Designing a helical minibinder for the Homer 1 WH1 domain

How do you fit a helix against a surface that is part oily and part polar? This site on the WH1 domain of human Homer protein homolog 1 sets tryptophan and phenylalanine rings among histidines, lysines and exposed backbone. Covering the rings shields them from water, but any polar group buried along the way needs a new hydrogen-bond partner.

The target sequence: MGEQPIFSTRAHVFQIDPNTKKNWVPTSKHAVTVSYFYDSTRNVYRIISLDGSKAIINSTITPNMTFTKTSQKFGQWADSRANTVYGLGFSSEHHLSKFAEKFQEFKEAA

The starting 79-residue binder: SLEGRTEEEIGEAILQHARDLREFYRLIRRMLRDTGRGLRDGDMSKEDALVMLDMVELNFRQRPQIVREFVAEVKRELQ

Here is the predicted structure of the unmutated complex.
């Protein structure tokens, strides 16, 4: 796996409640760094976020993924391999939009 | 399913929905407590707190519809 992030931001991390599929459950209590990486061994892009030593996001971007902005400061994507939907809450619309632009950029490069 | 459920199964589904509502409110209480303590103790910025409160609002936006759809489904099965 490539070890240097190619883009990083700060966000609150959520996952969808697996039972209802409608409630957002926080996986971090504070904003954490969320980063895009390029994995040169597998030639894929990943989204990784650590909370302390725990990886709370480890998602490989695939062509069938879509990042959806569902509010001005919140966006989400489904990861079928992880069997979850990740959600990110940003402090500003600009940070959300930039993250979404990078998602599309790396999805197309994949 | 097309075949409908027995009254016992419907009863268990209602009880499960009641448990789901309790867990939903426990989630909301936890989110509000963490946010309130974070602001009070200086451990959370105003910006972080607003993100958490936005998410409380988002979670509540869907809740009335979830309950209405469940109740409507059960009523149809008991008719």
């Amino acid at each position: 796996m490539g070890e240097q992030p190619i883009f990083s931001t700060r966000a609150h991390v959520f996952q969808i409640d697996p039972n209802t599929k409608k409630n957002w459950v926080p996986t971090s209590k504070h904003a954490v760094t969320v980063s895009y990486f390029y994995d040169s061994t597998r030639n894929v892009y990943r989204i990784i976020s650590l909370d302390g030593s725990k990886a709370i996001i480890n998602s490989t971007i695939t062509p069938n993924m879509t990042f959806t902005k569902t509010s001005q400061k919140f966006g989400q994507w489904a990861d079928s391999r992880a069997n979850t939907v990740y959600g990110l809450g940003f402090s500003s619309e600009h940070h959300l939009s930039k993250f979404a632009e990078k998602f599309q950029e790396f999805k197309e490069a994949a | 399913s097309l075949e409908g459920r027995t009254e016992e199964e419907i009863g268990e589904a209602i009880l499960q929905h009641a448990r789901d509502l309790r867990e939903f409110y426990r989630l909301i209480r936890r989110m509000l407590r963490d946010t309130g303590r974070g602001l009070r103790d200086g451990d959370m910025s105003k910006e972080d707190a607003l993100v958490m409160l936005d998410m409380v609002e988002l979670n509540f936006r869907q809740r009335p519809q979830i309950v209405r759809e469940f109740v409507a489904e059960v009523k149809r099965e008991l008719q």

The binder's second helix supplies most of the interface, with help from the first. Each round edits the baseline, meaning the best design so far. All structures and outcomes here are computed predictions about the interface, not measurements.

1. Q: Binder Val51, in the second helix, rests against target His12 and Gly89. With V51Q, would you predict a stronger or weaker binder? A: Neither; predicted binding is comparable, and the baseline stays. Glutamine touches the same pair while other contacts shift, suggesting that this spot has room for a longer, polar side chain.

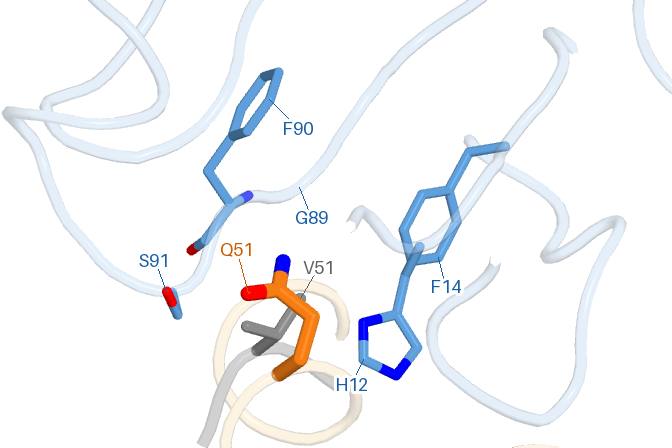
V51Q near target His12, Gly89 and Ser91, with the old side chain in gray, the new one in orange and target residues in blue. These views use one predicted model apiece and draw its polar contacts as dashes; only those that persist from model to model count as bonds in the text.

2. Q: Binder Asp48 hydrogen-bonds to target His12, while binder Arg5 and Glu57 have no lasting target contact. True or false: R5Y, D48E and E57Q together are predicted to favor binding. A: False; modelled binding is about the same, and none is kept. Glu48 touches target His12, His30 and Ala31, trading the His12 hydrogen bond for one to the Ala31 backbone, perhaps an even exchange. The other two stay off the interface.

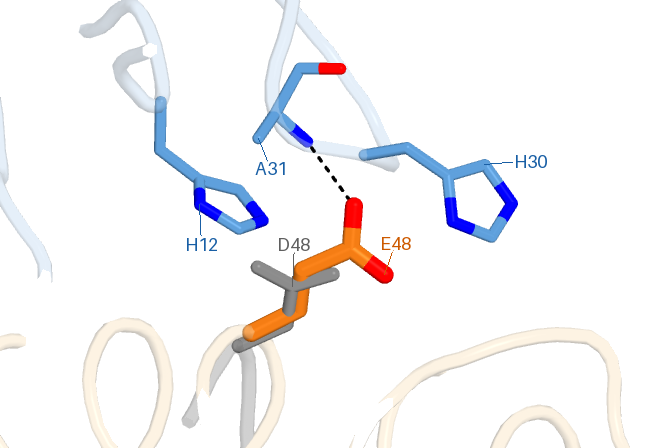
D48E beside target His12, His30 and Ala31.

3. Q: Binder Leu27 leans on target Val25, Asp43 in the binder's loop grazes target His30, and binder Met55 nestles among target Phe14, Trp24 and Phe74. Would you expect L27M, D43H and M55Y to loosen the hold? A: Yes, the predicted hold is far looser, and the set is dropped. No reliable bound arrangement emerges. Tyrosine may crowd the aromatic cluster, but any of the three could be responsible.

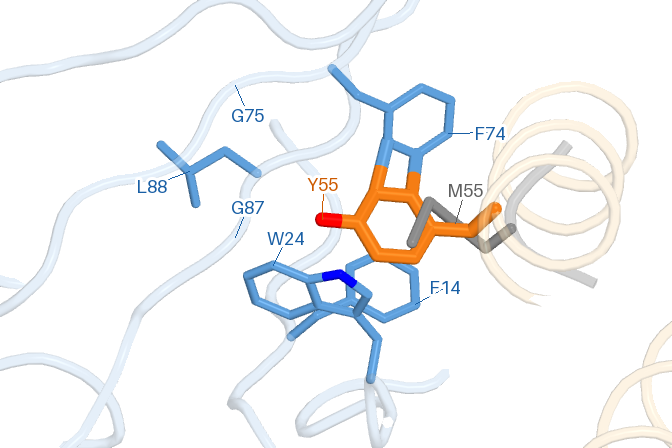
M55Y among target Phe14, Trp24 and Phe74.

4. Q: Binder Glu69, late in the second helix, makes no consistent target contact. In which direction do you predict E69W shifts affinity? A: Neither; predicted affinity is essentially unchanged, and Glu69 stays. Tryptophan finds no partner either, so its large ring probably covers nothing useful.

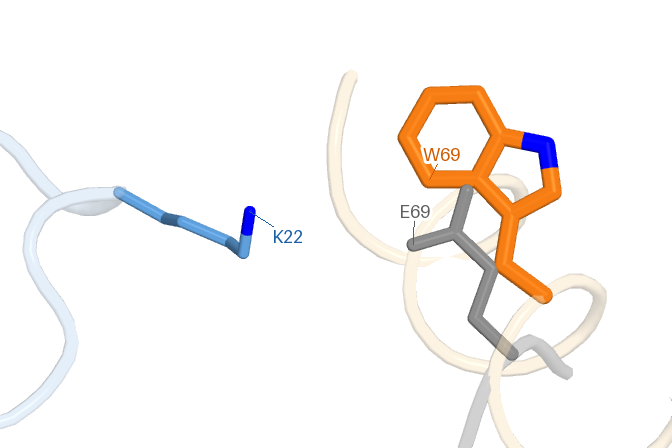
E69W with target Lys22.

5. Q: Binder Asp34, in the first helix, just brushes target Lys29. Any predicted binding benefit from D34Q? A: No benefit and no harm are predicted, so the baseline holds. Glutamine brushes target Pro26 instead. The negative charge seems to matter little in such a glancing contact.

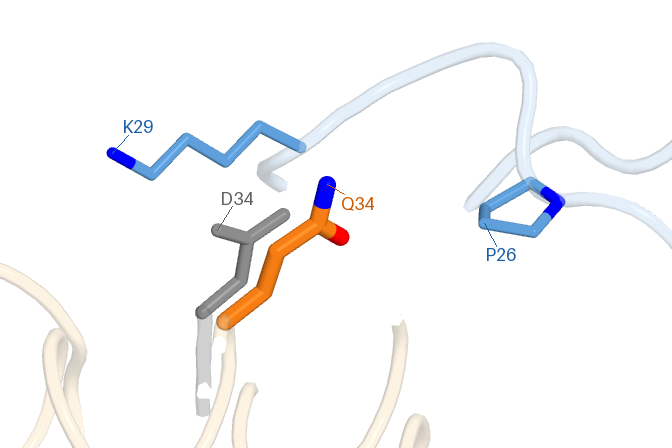
D34Q near target Pro26 and Lys29.

6. Q: Binder His17 sits in the first helix, off the interface. Would H17F tighten or loosen the modelled grip? A: It tightens the modelled grip slightly, and H17F joins the baseline. Phenylalanine has no regular target contact either, and binder Met52 loses touch with target His12. The contacts do not explain the gain.

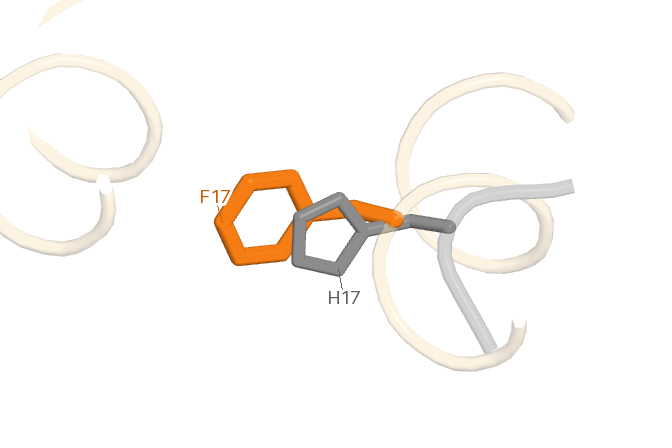
H17F, with no target residue close enough to show.

7. Q: Binder Arg61, in the second helix, has no stable partner on the target. Would you predict a stronger or weaker binder with R61H? A: Neither; the prediction is comparable, and Arg61 remains. Histidine is just as uninvolved, which probably explains why giving up the charge costs little.

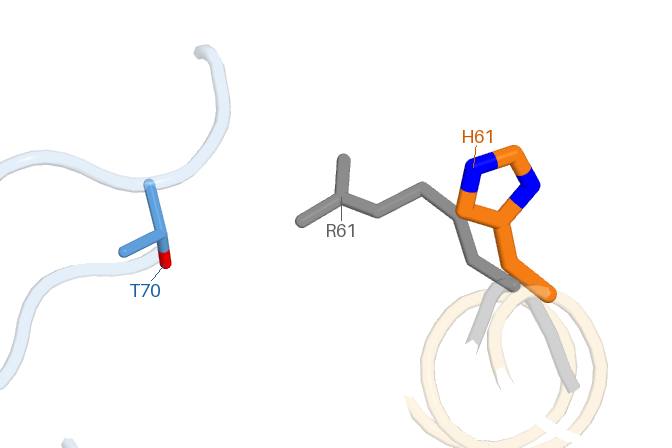
R61H with target Thr70.

8. Q: Binder Gln62 lightly touches target Lys22. True or false: Q62Y is expected to favor binding. A: False; predicted binding is unaffected, and the replacement is set aside. Tyrosine settles on no target residue. Binder Ile66 leaves target Lys22 while binder Leu27 and Met52 pick up contacts, changes that may cancel.

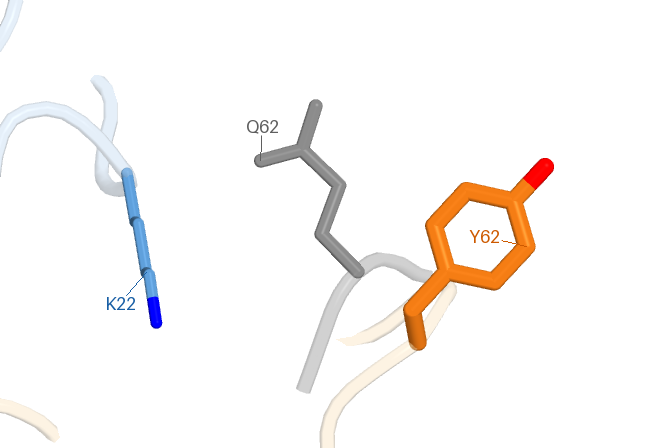
Q62Y with target Lys22.

9. Q: Binder Leu27 and Ile66 rest on target Val25 and Lys22 respectively, and binder Asp43 skims target His30. Would you expect L27F, D43H and I66D to loosen the hold? A: Yes, the predicted loss is large, and all three are discarded. The binder can no longer be placed with confidence. Extra bulk at 27 or charge at 66 could spoil the packing. Round 3 also combines D43H with a Leu27 replacement, so those two suspects cannot be separated.

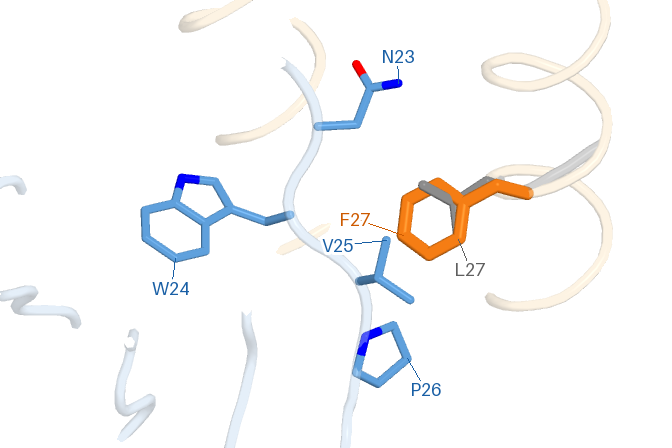
L27F beside target Asn23, Trp24, Val25 and Pro26.

10. Q: Binder Tyr25 lies off the interface, binder Asp48 touches target His12, and binder Asn59 rests on target Trp24 and hydrogen-bonds to its backbone. Which way do you predict Y25A, D48E and N59Q shift affinity? A: Upward; predicted affinity rises, and all three enter the baseline. Glu48 hydrogen-bonds to target His30 and the Ala31 backbone, Gln59 preserves the Trp24 interactions, and Ala25 stays clear. Binder Glu47 also gains a hydrogen bond to target Ser91. This wider polar network may help, but no single replacement earns the credit, especially as the set containing D48E in round 2 is neutral.

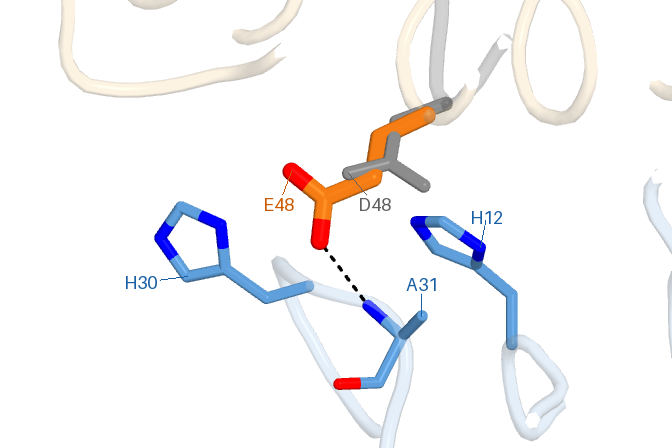
D48E with target His12, His30 and Ala31.

11. Q: Binder Glu23, in the first helix, scarcely reaches target Asn23. Any predicted binding benefit from E23N? A: Neither benefit nor harm is predicted, and Glu23 stays. The shorter side chain loses touch with the target, and a few contacts elsewhere fade. The position appears to be peripheral.

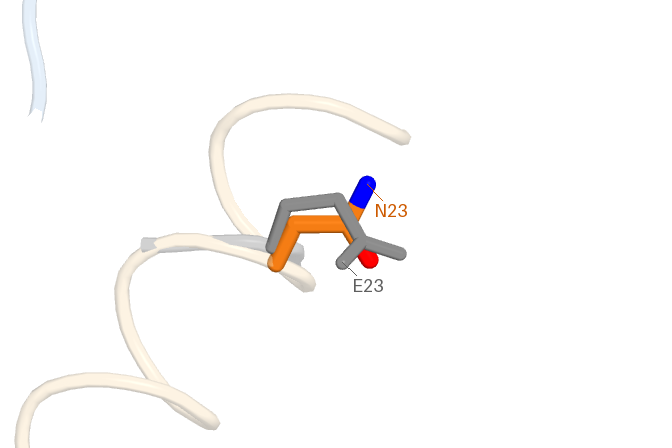
E23N on the binder, with no target residue near enough to draw.

12. Q: Binder Lys46, Pro64 and Glu77 lie along the second helix without engaging the target. Would K46R, P64A and E77A tighten or loosen the computed grip? A: The computed grip tightens slightly, and the trio is carried forward. The contacts are unchanged and offer no explanation. Alanine suits a helix better than proline, so P64A might steady the binder, but its effect is not isolated.

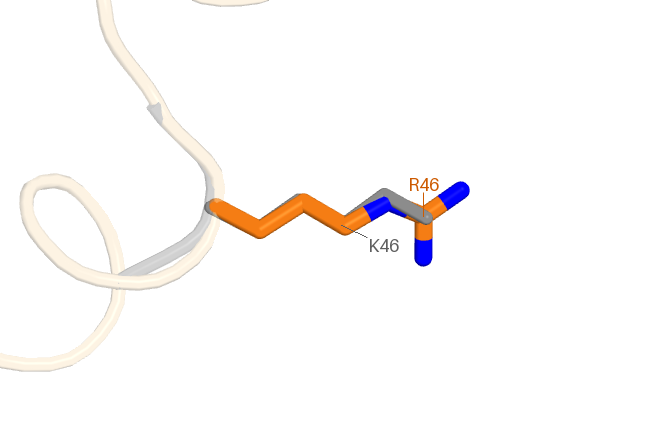
K46R, with no target residue within drawing range.

13. Q: Binder Glu48 hydrogen-bonds to target His30 and the Ala31 backbone, binder Gln59 to the target's Trp24 backbone, and binder Arg63 to target Asn23. With E48S, Q59M and R63N, would you predict a stronger or weaker binder? A: Weaker, by prediction, so the baseline stands. Ser48 bonds to target His12 instead, Met59 touches Trp24 without a hydrogen bond, and Asn63 falls out of contact. Losing these polar anchors, along with some packing, probably outweighs a new salt bridge from binder Asp20 to target Lys22.

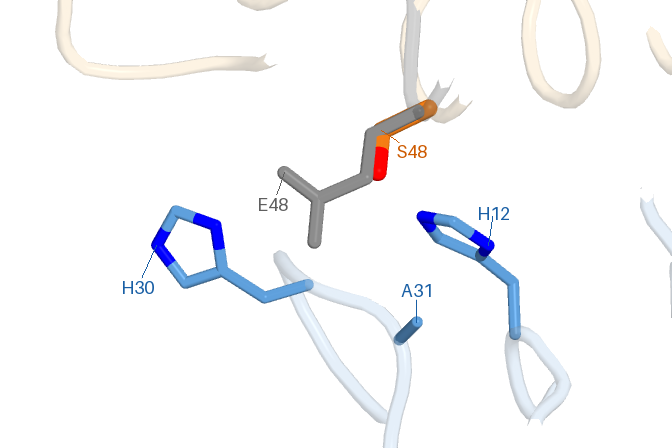
E48S beside target His12, His30 and Ala31.

14. Q: Binder Glu47 hydrogen-bonds to target Ser91, binder Val51 meets target His12, Gly89 and Ser91, and binder Met52 lies against target His12 and Pro26. True or false: E47H, V51Q and M52L are predicted to favor binding. A: False; they strongly disfavor predicted binding and are rejected. No trustworthy complex is found. Since V51Q alone is tolerated in round 1, the trouble may lie with the other two, or with reshaping three neighbors at once.

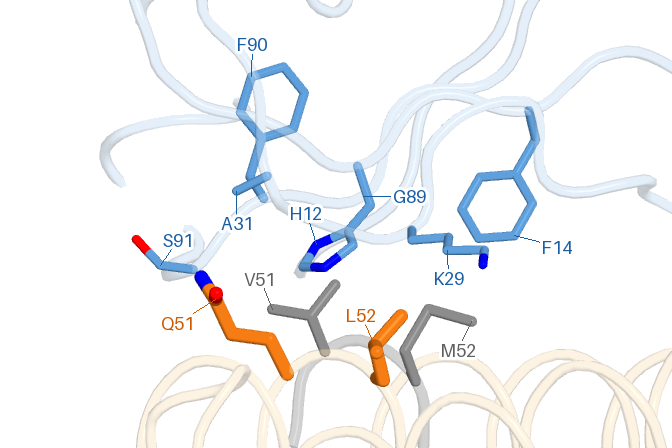
V51Q and M52L near target His12, Phe14, Gly89 and Ser91.

15. Q: The backbone of binder Asp43 hydrogen-bonds to target His30, binder Glu23 grazes target Asn23, and binder Phe60 has no target partner. Would you expect E23D, D43S and F60L to loosen the hold? A: No, the predicted hold is unchanged, as is the baseline. Binder Asp23 and Leu60 sit clear of the target. Ser43 keeps the His30 bond, plausibly because it needs only the main chain.

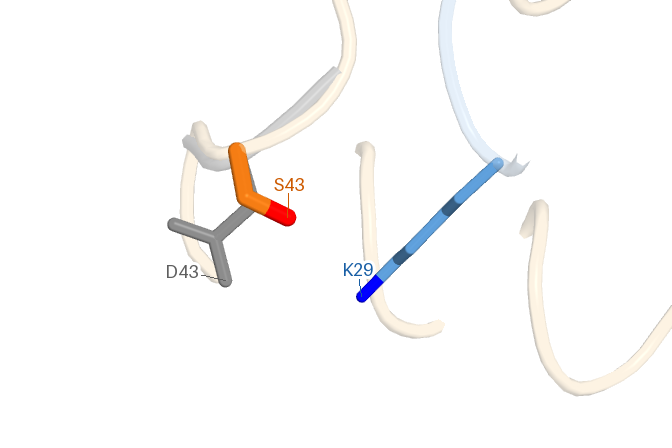
D43S with target Lys29.

16. Q: Binder Met55 sits against the rings of target Phe14, Trp24 and Phe74. In which direction do you predict M55F moves affinity? A: Downward; predicted affinity drops, and Met55 stays. Phenylalanine touches the same rings, but binder Gln59 loses its bond to the Trp24 backbone, and binder Met52 and Ile66 leave target Pro26 and Lys22. Flexible methionine probably molds itself to this cluster, whereas a rigid ring nudges the helix out of place.

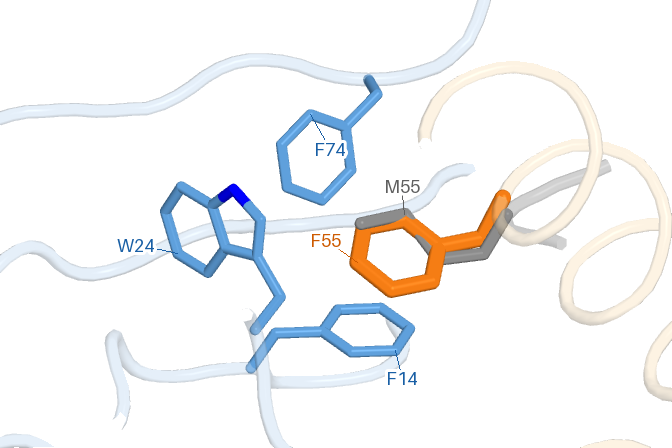
M55F among target Phe14, Trp24 and Phe74.

17. Q: Binder Glu23 still only skims target Asn23. Any predicted binding benefit from E23N on the current baseline? A: No predicted benefit and no harm, so it is not adopted. The new side chain again has no partner. Binder Val51 gains contact with target Phe90, while binder Glu48 loses its hydrogen bond to target His30, which suggests that this bond is not essential.

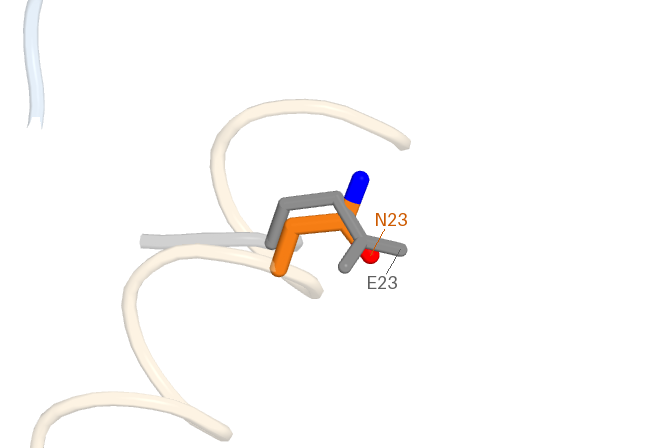
E23N, with no target residue close enough to appear.

18. Q: Binder Glu48 touches target His12 and hydrogen-bonds to target His30 and the Ala31 backbone. Would E48D tighten or loosen the predicted grip? A: Neither, in the prediction, and Glu48 remains. The shorter aspartate hydrogen-bonds to His12, as in the starting design. Either acid apparently finds a suitable partner, so the gain in round 10 is unlikely to come from D48E alone.

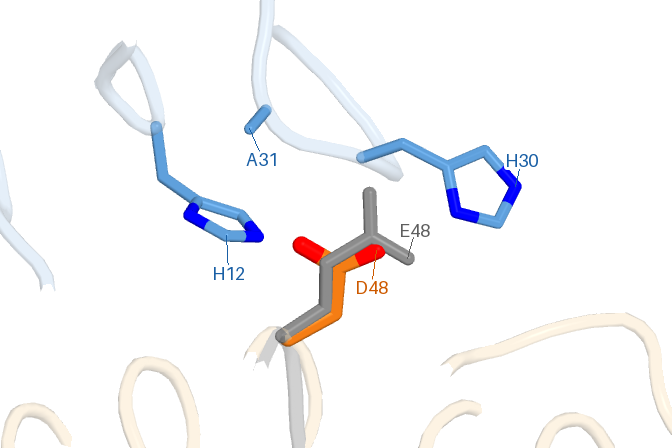
E48D beside target His12, His30 and Ala31.

19. Q: Binder Glu23 brushes target Asn23, binder Asp54 forms a salt bridge with target Lys73, and binder Met55 contacts target Phe14, Trp24 and Phe74. Would you predict a stronger or weaker binder from E23H, D54E and M55W? A: A far weaker one is predicted, and the set is dropped. Binder His23 hydrogen-bonds to target Asp17, Glu54 keeps the salt bridge, and Trp55 meets the same rings. Yet binder Gln59 loses its bond to the Trp24 backbone and binder Met52 leaves target Pro26, just as with M55F. That echo points to bulk at 55, although the other replacements may contribute.

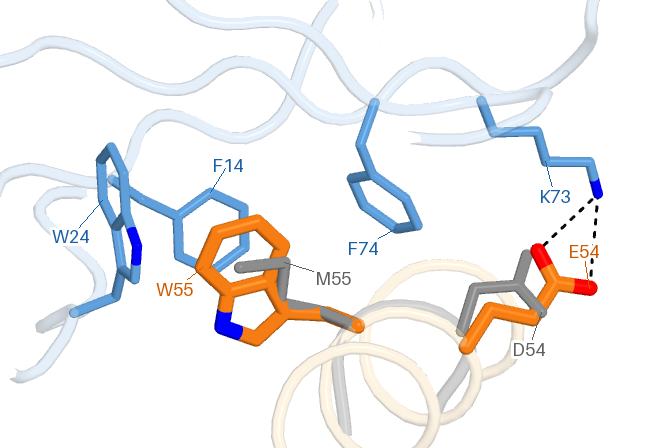
M55W and D54E with target Phe14, Trp24, Lys73 and Phe74.

The best design is the baseline set in round 12. It carries H17F, Y25A, K46R, D48E, N59Q, P64A and E77A, has a confidently modelled interface, and is predicted to bind far better than the starting design.

Its sequence: SLEGRTEEEIGEAILQFARDLREFARLIRRMLRDTGRGLRDGDMSREEALVMLDMVELQFRQRAQIVREFVAEVKRALQ

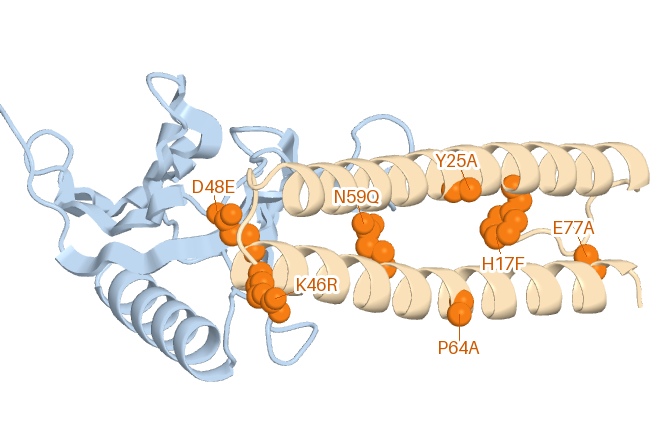
The whole final complex, with the target in pale blue, the binder in pale orange and side chains that differ from the start as orange spheres.

So what does this target want? At the center, the predictions favor a flexible, nonpolar side chain: binder Met55 against target Phe14, Trp24 and Phe74. Around it, medium-sized nonpolar residues extend the packing, with binder Leu27 on target Val25, binder Met31 and Met52 on target Pro26, binder Leu58 on target Phe74 and binder Ile66 on target Lys22. Binder position 51, over target His12 and Gly89, accepts valine or, as a lone replacement, glutamine.

The favored designs also pair up the site's polar groups. They have an acid of either length at binder position 48, beside the target's histidines, and an amide at 59 that reaches the target's Trp24 backbone. Binder Glu47, Asp54 and Arg63 meet target Ser91, Lys73 and Asn23 respectively, though none of these is tested alone.

The predictions argue against aromatic rings at binder position 55, and against stripping the hydrogen bonds at 48, 59 and 63 together. They also disfavor the combined change at 47, 51 and 52, and the sets that pair a Leu27 replacement with D43H. Replacements away from the interface mostly do little, with an occasional slight predicted gain. Throughout, keeping the helix seated appears to matter more than adding side-chain bulk.